# Side chains at the interface of an antibody Fv and a damage-inducible protein

The target is a bacterial damage-inducible protein.

Target sequence: MNLYYTTQFKKDYKKIKKQNKDLNKLQDVIDILFNNIELNPKHNDHPLSGEWKGHRDCHIEPDWILIYRRTSDELILERTGSHSDLFK

Starting Fv, with heavy chain (HC) and light chain (LC) each numbered sequentially: VH: EVQLVQSGAEVKKPGSSVKVSCKASGGTLSDSVVSWVRQAPGQGLEWMGGINLDLETTNYAQKFQGRVTITADESTSTAYMELSSLRSEDTAVYYCARLTTSEEERKNSYWSWGQGTLVTVSS VL: NFMLTQPHSVSESPGKTVTISCTRSSGSISKNNVYWYQQRPGSAPTTVIYRNDKRPSGVPDRFSGSIDSSSNSASLTISGLKTEDEADYYCQSEGNFPPGYVFGGGTKLTVL

Backbone model:
Amino acid sequence: MNLYYTTQFKKDYKKIKKQNKDLNKLQDVIDILFNNIELNPKHNDHPLSGEWKGHRDCHIEPDWILIYRRTSDELILERTGSHSDLFK
Amino acid sequence: EVQLVQSGAEVKKPGSSVKVSCKASGGTLSDSVVSWVRQAPGQGLEWMGGINLDLETTNYAQKFQGRVTITADESTSTAYMELSSLRSEDTAVYYCARLTTSEEERKNSYWSWGQGTLVTVSS
Amino acid sequence: NFMLTQPHSVSESPGKTVTISCTRSSGSISKNNVYWYQQRPGSAPTTVIYRNDKRPSGVPDRFSGSIDSSSNSASLTISGLKTEDEADYYCQSEGNFPPGYVFGGGTKLTVL
């Protein structure tokens, strides 16, 4: 599995870090996804539609979202943050 | 292509520390994982640890936990590895290697190696 | 926490084909990327195979990589052997995130 970040994800990550969010929670989810393991149901992992077709949404916390895409050998992190920040 | 240039050879006494640098040229260390790998004379390659510059996280091999510190300065495109409490068995060539995490560069996602830095630990 | 096992040495004649194995002790070899490095004496390693079976630019197509899930192993195959292929070869695989890396013990290839 190869892990990549979009430019926007890096900006989102810096914002989350400034908000003093528990980055270990995000890292735990990335670890599960990187190893191609199914997420615990508490993360509400589900496919997106519309402009995000082909992507998935999972919840680090109830209002902390990770938008990502995964193939057989690539994990691409697209966005992370609150619903209001990501879906204006 | 990003080239990695490491600091020069060092001779150290047991109990001291060494800090090896790894400078990227022809690009930056942003969007990178940088690993440190050593090779004792006549021996194989041994991973020591690495740094993810996007997440700003480090990961150390258990053997080196507590003795190794890996850092980076993105403004100078330089990574560092410091090994403390040196012993004679720490005599080795120390390599840095870089892998892209950029989604745009993913077609060229393989490790690029520095030239190596010989560290000799002798009394 | 796994090991990668390689033969200590292999030898073969110029023009022939050699295969170097890399067997993973635990966990599936197919879940993580495998890399292969060539190292000549006094030189830094160079990547000859990445992401299981891909070649960097400039690496001849006579170098190939493969995965065998049934034996939990990776293989580096070098066809049309040349004397310049004489080197040490290392396999490498990734662990869990944040990934640590494990190297095989290395294989000395002699071209006779």

All structures and outcomes here are computed rather than measured, so read each binding effect as a prediction.

## Along the target's N-terminal strand

The first candidate carries LC N33P, replacing a CDR1 asparagine that hydrogen-bonds to target Asn2. Bearing this substitution, the binder is predicted to bind with about the same strength, so the starting design stays. Proline rests against Asn2, and that packing may offset the lost bond.

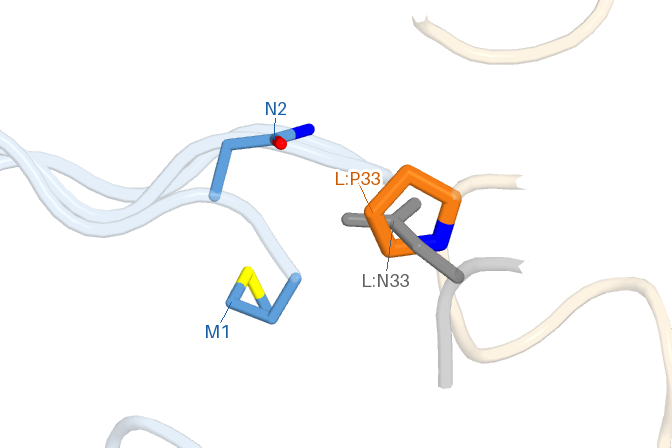
LC N33P beside target Met1 and Asn2, with the old side chain gray, the new one orange and target residues blue. Only one of the repeated predictions is pictured each time, with dashes for its possible hydrogen bonds; only those that persist from model to model count as bonds in the text.

Next, HC E103D/LC N96F alters both CDR3 loops, where HC Glu103 lies against target Ile76 and LC Asn96 against target Asn35. This variant is expected to engage the target less strongly than the starting design. It has no reliably modelled pose, so contacts cannot explain why.

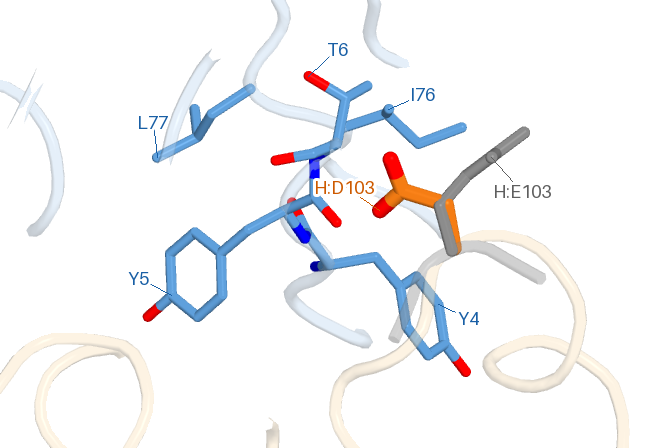
HC E103D, laid onto the earlier design's pose, near target Tyr5, Thr6 and Ile76.

HC T101Y/LC K31R/LC R51G changes three loops. HC Thr101 pairs backbones with target Tyr5 and packs against it, LC Lys31 grazes target Met1, and LC Arg51 touches target Asn2 and forms salt bridges with Asp73 and Glu74. The combination makes predicted binding weaker. The pose is uncertain, though glycine cannot supply those bridges, which may contribute.

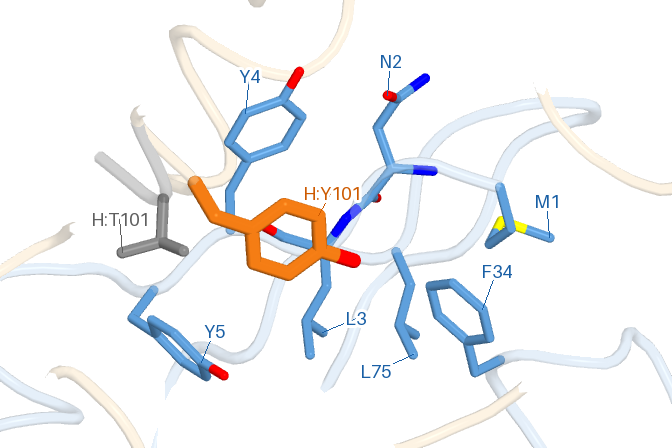
HC T101Y, superimposed on the earlier design's pose, near target Leu3, Tyr4 and Tyr5.

HC R106L/S109M replaces two CDR3 residues lying against target Tyr4. HC Ser109 also hydrogen-bonds to it, while HC Arg106 pairs with target Glu74 despite the nearby positive charge of target Arg69. The change greatly decreases predicted affinity. No dependable pose emerges, but these hydrophobic replacements are poorly equipped for either polar interaction.

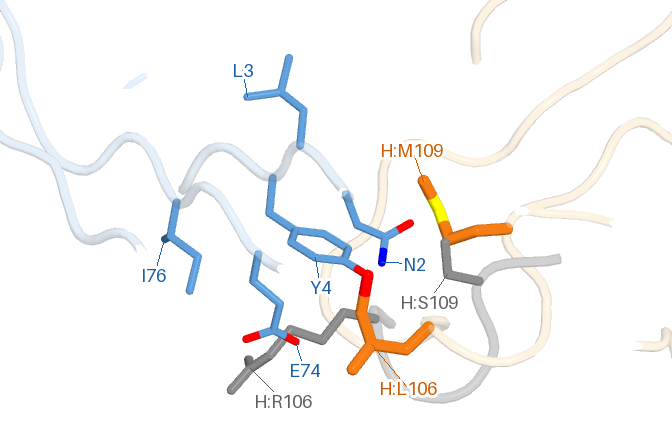
HC R106L/S109M with target Tyr4, Glu74 and Ile76.

HC L55M/HC T101F/LC N33M revisits the partners of target Tyr5 and Asn2. It also replaces HC Leu55 in CDR2, which nestles against target Tyr5 and Tyr13. Set against the starting design, its computed binding is far inferior. Without a trustworthy pose, the cause remains open.

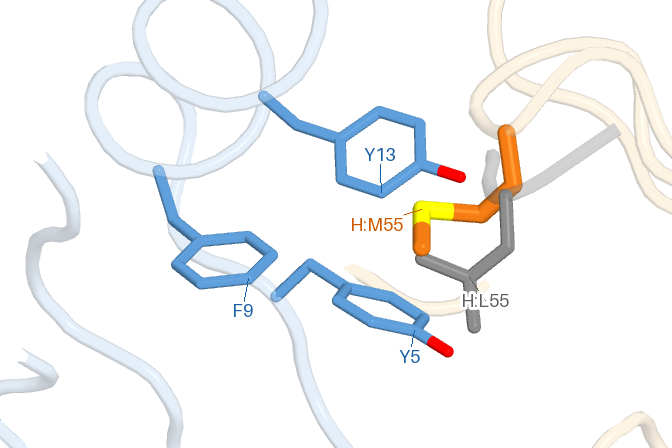
HC L55M among target Tyr5, Phe9 and Tyr13.

## The target's helices and the adjoining strand

HC T57R alters a CDR2 threonine that only brushes target Gln27. The predicted effect on target engagement is a large improvement, making this the best design so far. Arginine lies along Gln27 and forms a salt bridge with target Asp31, one helical turn away, so its reach and charge probably suit this site. HC Asp54 and Thr101 also gain hydrogen bonds to target Tyr5.

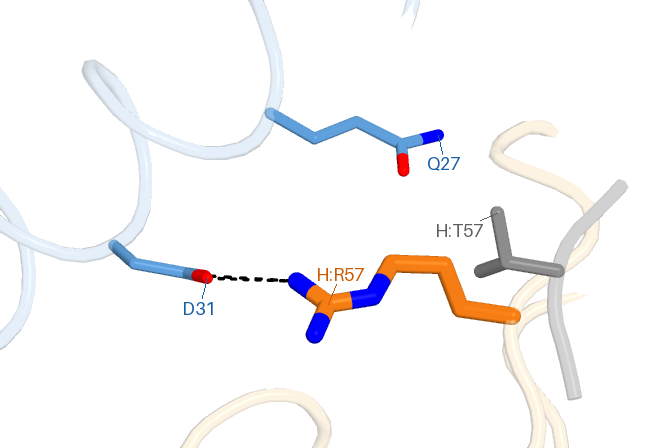
HC T57R with target Gln27 and Asp31.

On that background, HC N52I/R106S/S109L replaces the hydrogen-bond partners of target Tyr5 and Tyr4, along with the arginine that contacts target Tyr4, Ile76 and Glu74. With these substitutions, the binder is predicted to bind less strongly. HC Ile52 and Leu109 touch the tyrosines without hydrogen bonds, HC Ser106 finds no lasting partner, and HC Asp54 and Glu103 lose contacts too. Packing alone seems a poor exchange here.

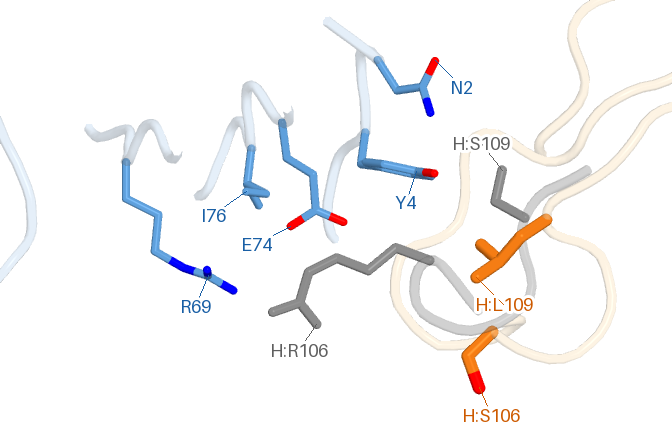
HC R106S/S109L near target Tyr4, Arg69, Glu74 and Ile76.

LC E94S shortens a CDR3 glutamate that only skims target Met1 and Asn2. In the model, this variant engages the target less strongly than the best design so far. Serine makes no stable contact, but the original contacts are too faint to explain the loss.

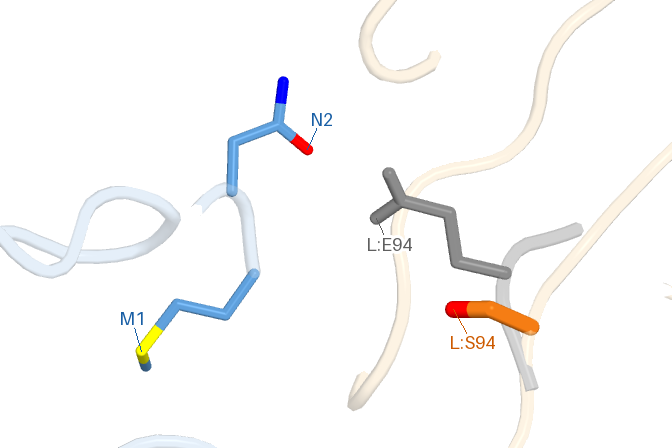
LC E94S beside target Met1 and Asn2.

In HC D31S/LC F97L, the outgoing CDR1 aspartate forms a salt bridge with target Lys10, and the CDR3 phenylalanine sits against target Leu3, Ile30 and Phe34. The pair makes predicted binding stronger and is carried forward. HC Ser31 hydrogen-bonds to Lys10, LC Leu97 meets target Asp31, and HC Asp54 loses its bridge to Lys10. These contacts do not readily explain the gain, and neither mutation can be credited alone.

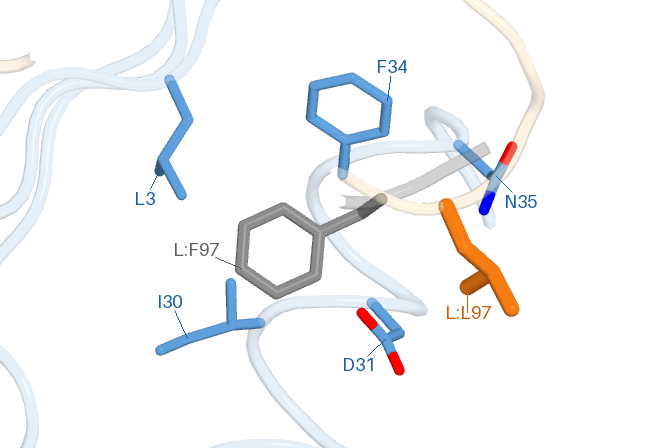
LC F97L with target Leu3, Ile30, Asp31 and Phe34.

## Polar contacts on and around the target's sheet

LC N33A/E94S replaces the asparagine bonded to target Asn2 and the glutamate that, in the current model, hydrogen-bonds to the backbone of target Met1. This change lowers the binder's expected affinity. Both small replacements make only glancing contacts. Gains elsewhere, including HC Asp54's restored bridge to target Lys10, apparently fail to compensate.

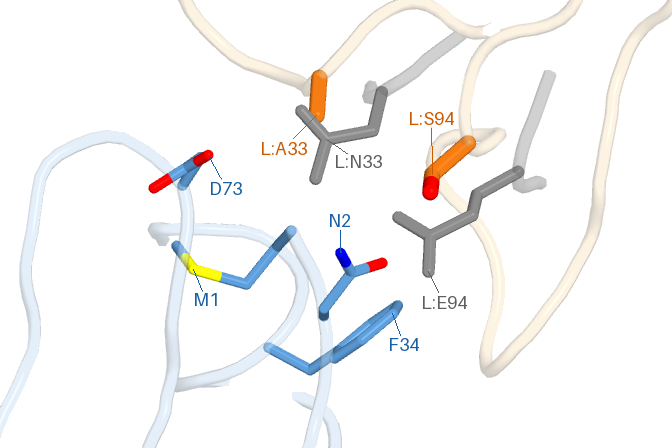
LC N33A/E94S near target Met1, Asn2 and Asp73.

HC N52I/HC E103Q/LC R51K changes three polar residues. HC Asn52 hydrogen-bonds to target Tyr5, HC Glu103 now pairs with target Arg69, and LC Arg51 bridges target Asp73 and Glu74. Compared with the best design so far, predicted binding is inferior. Isoleucine loses the hydrogen bond, glutamine keeps its backbone bond and packing but no salt bridge, and lysine retains Glu74 while trading Asp73 for target Tyr4. Reduced charge pairing is a plausible cause.

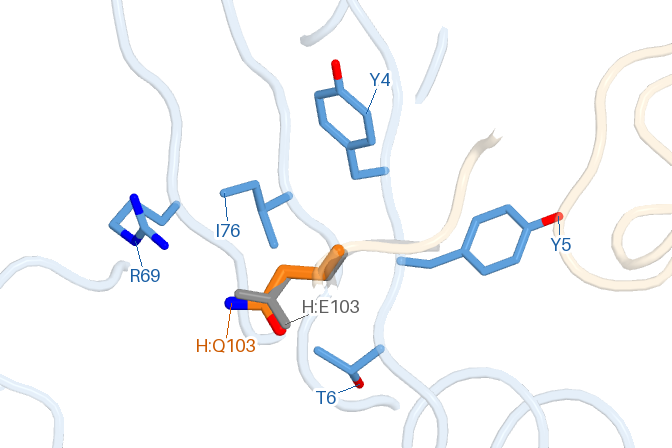
HC E103Q with target Tyr5, Thr6, Arg69 and Ile76.

HC D54Q/L55P/R106S replaces the aspartate against target Tyr5 and Lys10, the leucine with backbone hydrogen bonds to target Tyr13 and Gln27, and the arginine paired with target Glu74. Modelled target engagement is sharply reduced. Glutamine shifts to target Tyr13 and Lys14, proline packs without the backbone bonds, and serine keeps only target Tyr4. Disturbing two loops together probably compounds the cost.

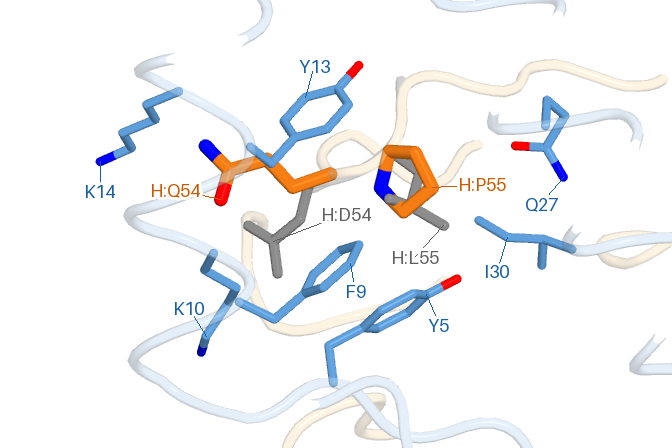
HC D54Q/L55P among target Tyr5, Lys10, Tyr13 and Lys14.

## LC CDR3 at the target's N terminus

LC E94Y puts an aromatic ring in place of the glutamate that bonds to target Met1's backbone and touches Asn2. Carrying this mutation, the binder is expected to bind far less strongly. Tyrosine lies against target Phe34 instead, suggesting that it is too bulky to keep the terminal hydrogen bond.

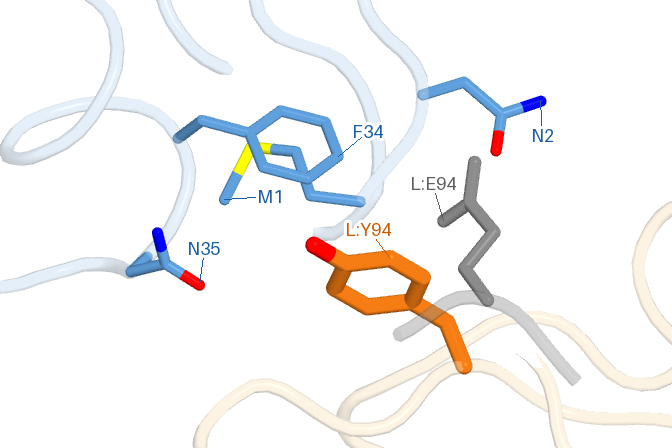
LC E94Y near target Met1, Asn2 and Phe34.

LC E94N offers the same target residues, Met1 and Asn2, a neutral amide. This candidate is predicted to engage the target about as strongly as the best design so far, and is not carried forward. Asparagine keeps the Met1 backbone bond and adds one to Asn2, while LC Asn33 switches to target Asp73. Together with the serine and tyrosine results, this suggests that hydrogen bonding matters more here than charge.

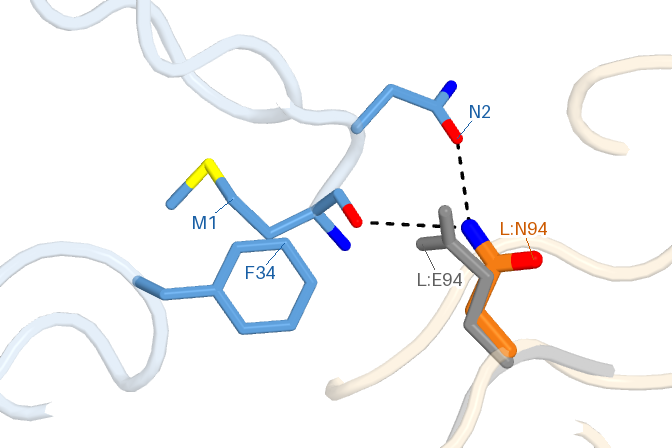
LC E94N with target Met1, Asn2 and Phe34.

## The CDR2 loops and their neighbors

HC E56Y/HC T100K/LC R51L replaces a glutamate paired with target Lys17, a threonine just reaching target Tyr4, and the arginine bridging target Asp73 and Glu74. These mutations make computed binding much weaker. Tyrosine settles against target Tyr13, while lysine and leucine scarcely reach the target. The lost salt bridges are the likely cause, perhaps alongside hydrogen bonds lost nearby.

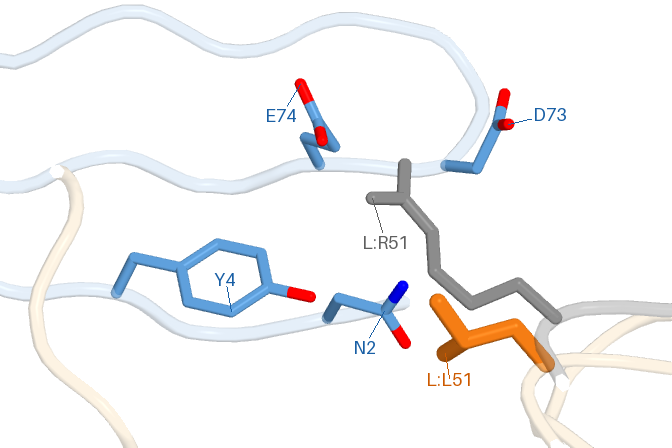
LC R51L near target Asn2, Tyr4, Asp73 and Glu74.

HC S31D/N52D/D54V changes the serine hydrogen-bonded to target Lys10 and two CDR2 residues hydrogen-bonded to target Tyr5. The change increases predicted affinity and is kept. The restored HC Asp31 forms a salt bridge with Lys10, HC Asp52 bonds to and packs against Tyr5, and HC Val54 rests against both. HC Leu55 also reaches target Ile30, and LC Lys31 engages target Asn35. Valine may suit the tyrosine ring and lysine's hydrocarbon stem while the aspartates satisfy their polar tips, although no candidate isolates these contributions.

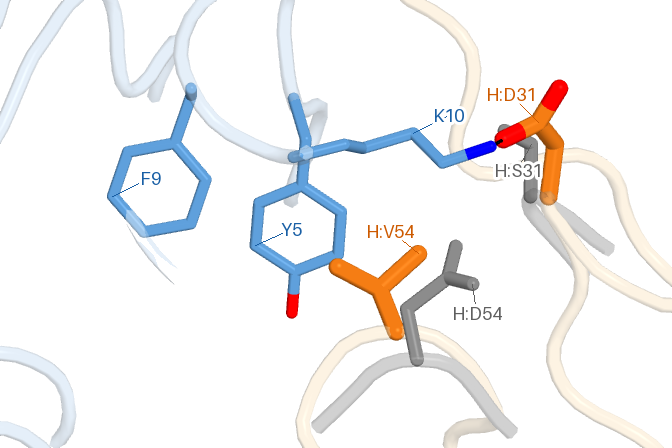
HC S31D/D54V with target Tyr5, Phe9 and Lys10.

## The whole interface

The best design overall differs from the start by HC N52D/D54V/T57R and LC F97L. Its predicted binding is far stronger, and its interface is modelled with confidence.

Final sequence: VH: EVQLVQSGAEVKKPGSSVKVSCKASGGTLSDSVVSWVRQAPGQGLEWMGGIDLVLERTNYAQKFQGRVTITADESTSTAYMELSSLRSEDTAVYYCARLTTSEEERKNSYWSWGQGTLVTVSS VL: NFMLTQPHSVSESPGKTVTISCTRSSGSISKNNVYWYQQRPGSAPTTVIYRNDKRPSGVPDRFSGSIDSSSNSASLTISGLKTEDEADYYCQSEGNLPPGYVFGGGTKLTVL

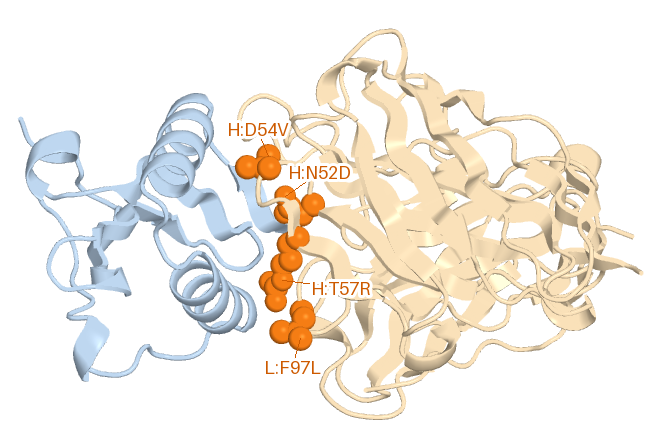
The final complex, with the target pale blue, the binder pale orange and side chains that differ from the start as orange spheres.

The predictions favor a binder that combines packing with hydrogen bonds along the target's N-terminal strand. HC Thr101 and Glu103 pair backbones with target Tyr5, HC Asp52 and Ser109 supply polar partners for Tyr5 and Tyr4, and LC position 94 suits a glutamate or asparagine that reaches target Met1's backbone.

Against the helices, they favor arginine at HC 57 facing target Asp31, the only gain traced to a single mutation. Aliphatic side chains fit at HC 54, HC 55 and LC 97. Complementary charges complete the interface: HC Asp31, Glu56 and Glu103 face target Lys10, Lys17 and Arg69 respectively, HC Arg106 faces target Glu74, and LC Arg51 faces target Asp73 and Glu74.

The predictions disfavor serine or tyrosine at LC 94. Less certainly, because these mutations appear only in combinations, they also argue against aromatic rings at HC 101, hydrophobic replacements at HC 52 or 109, and giving up HC Glu103, HC Arg106 or LC Arg51.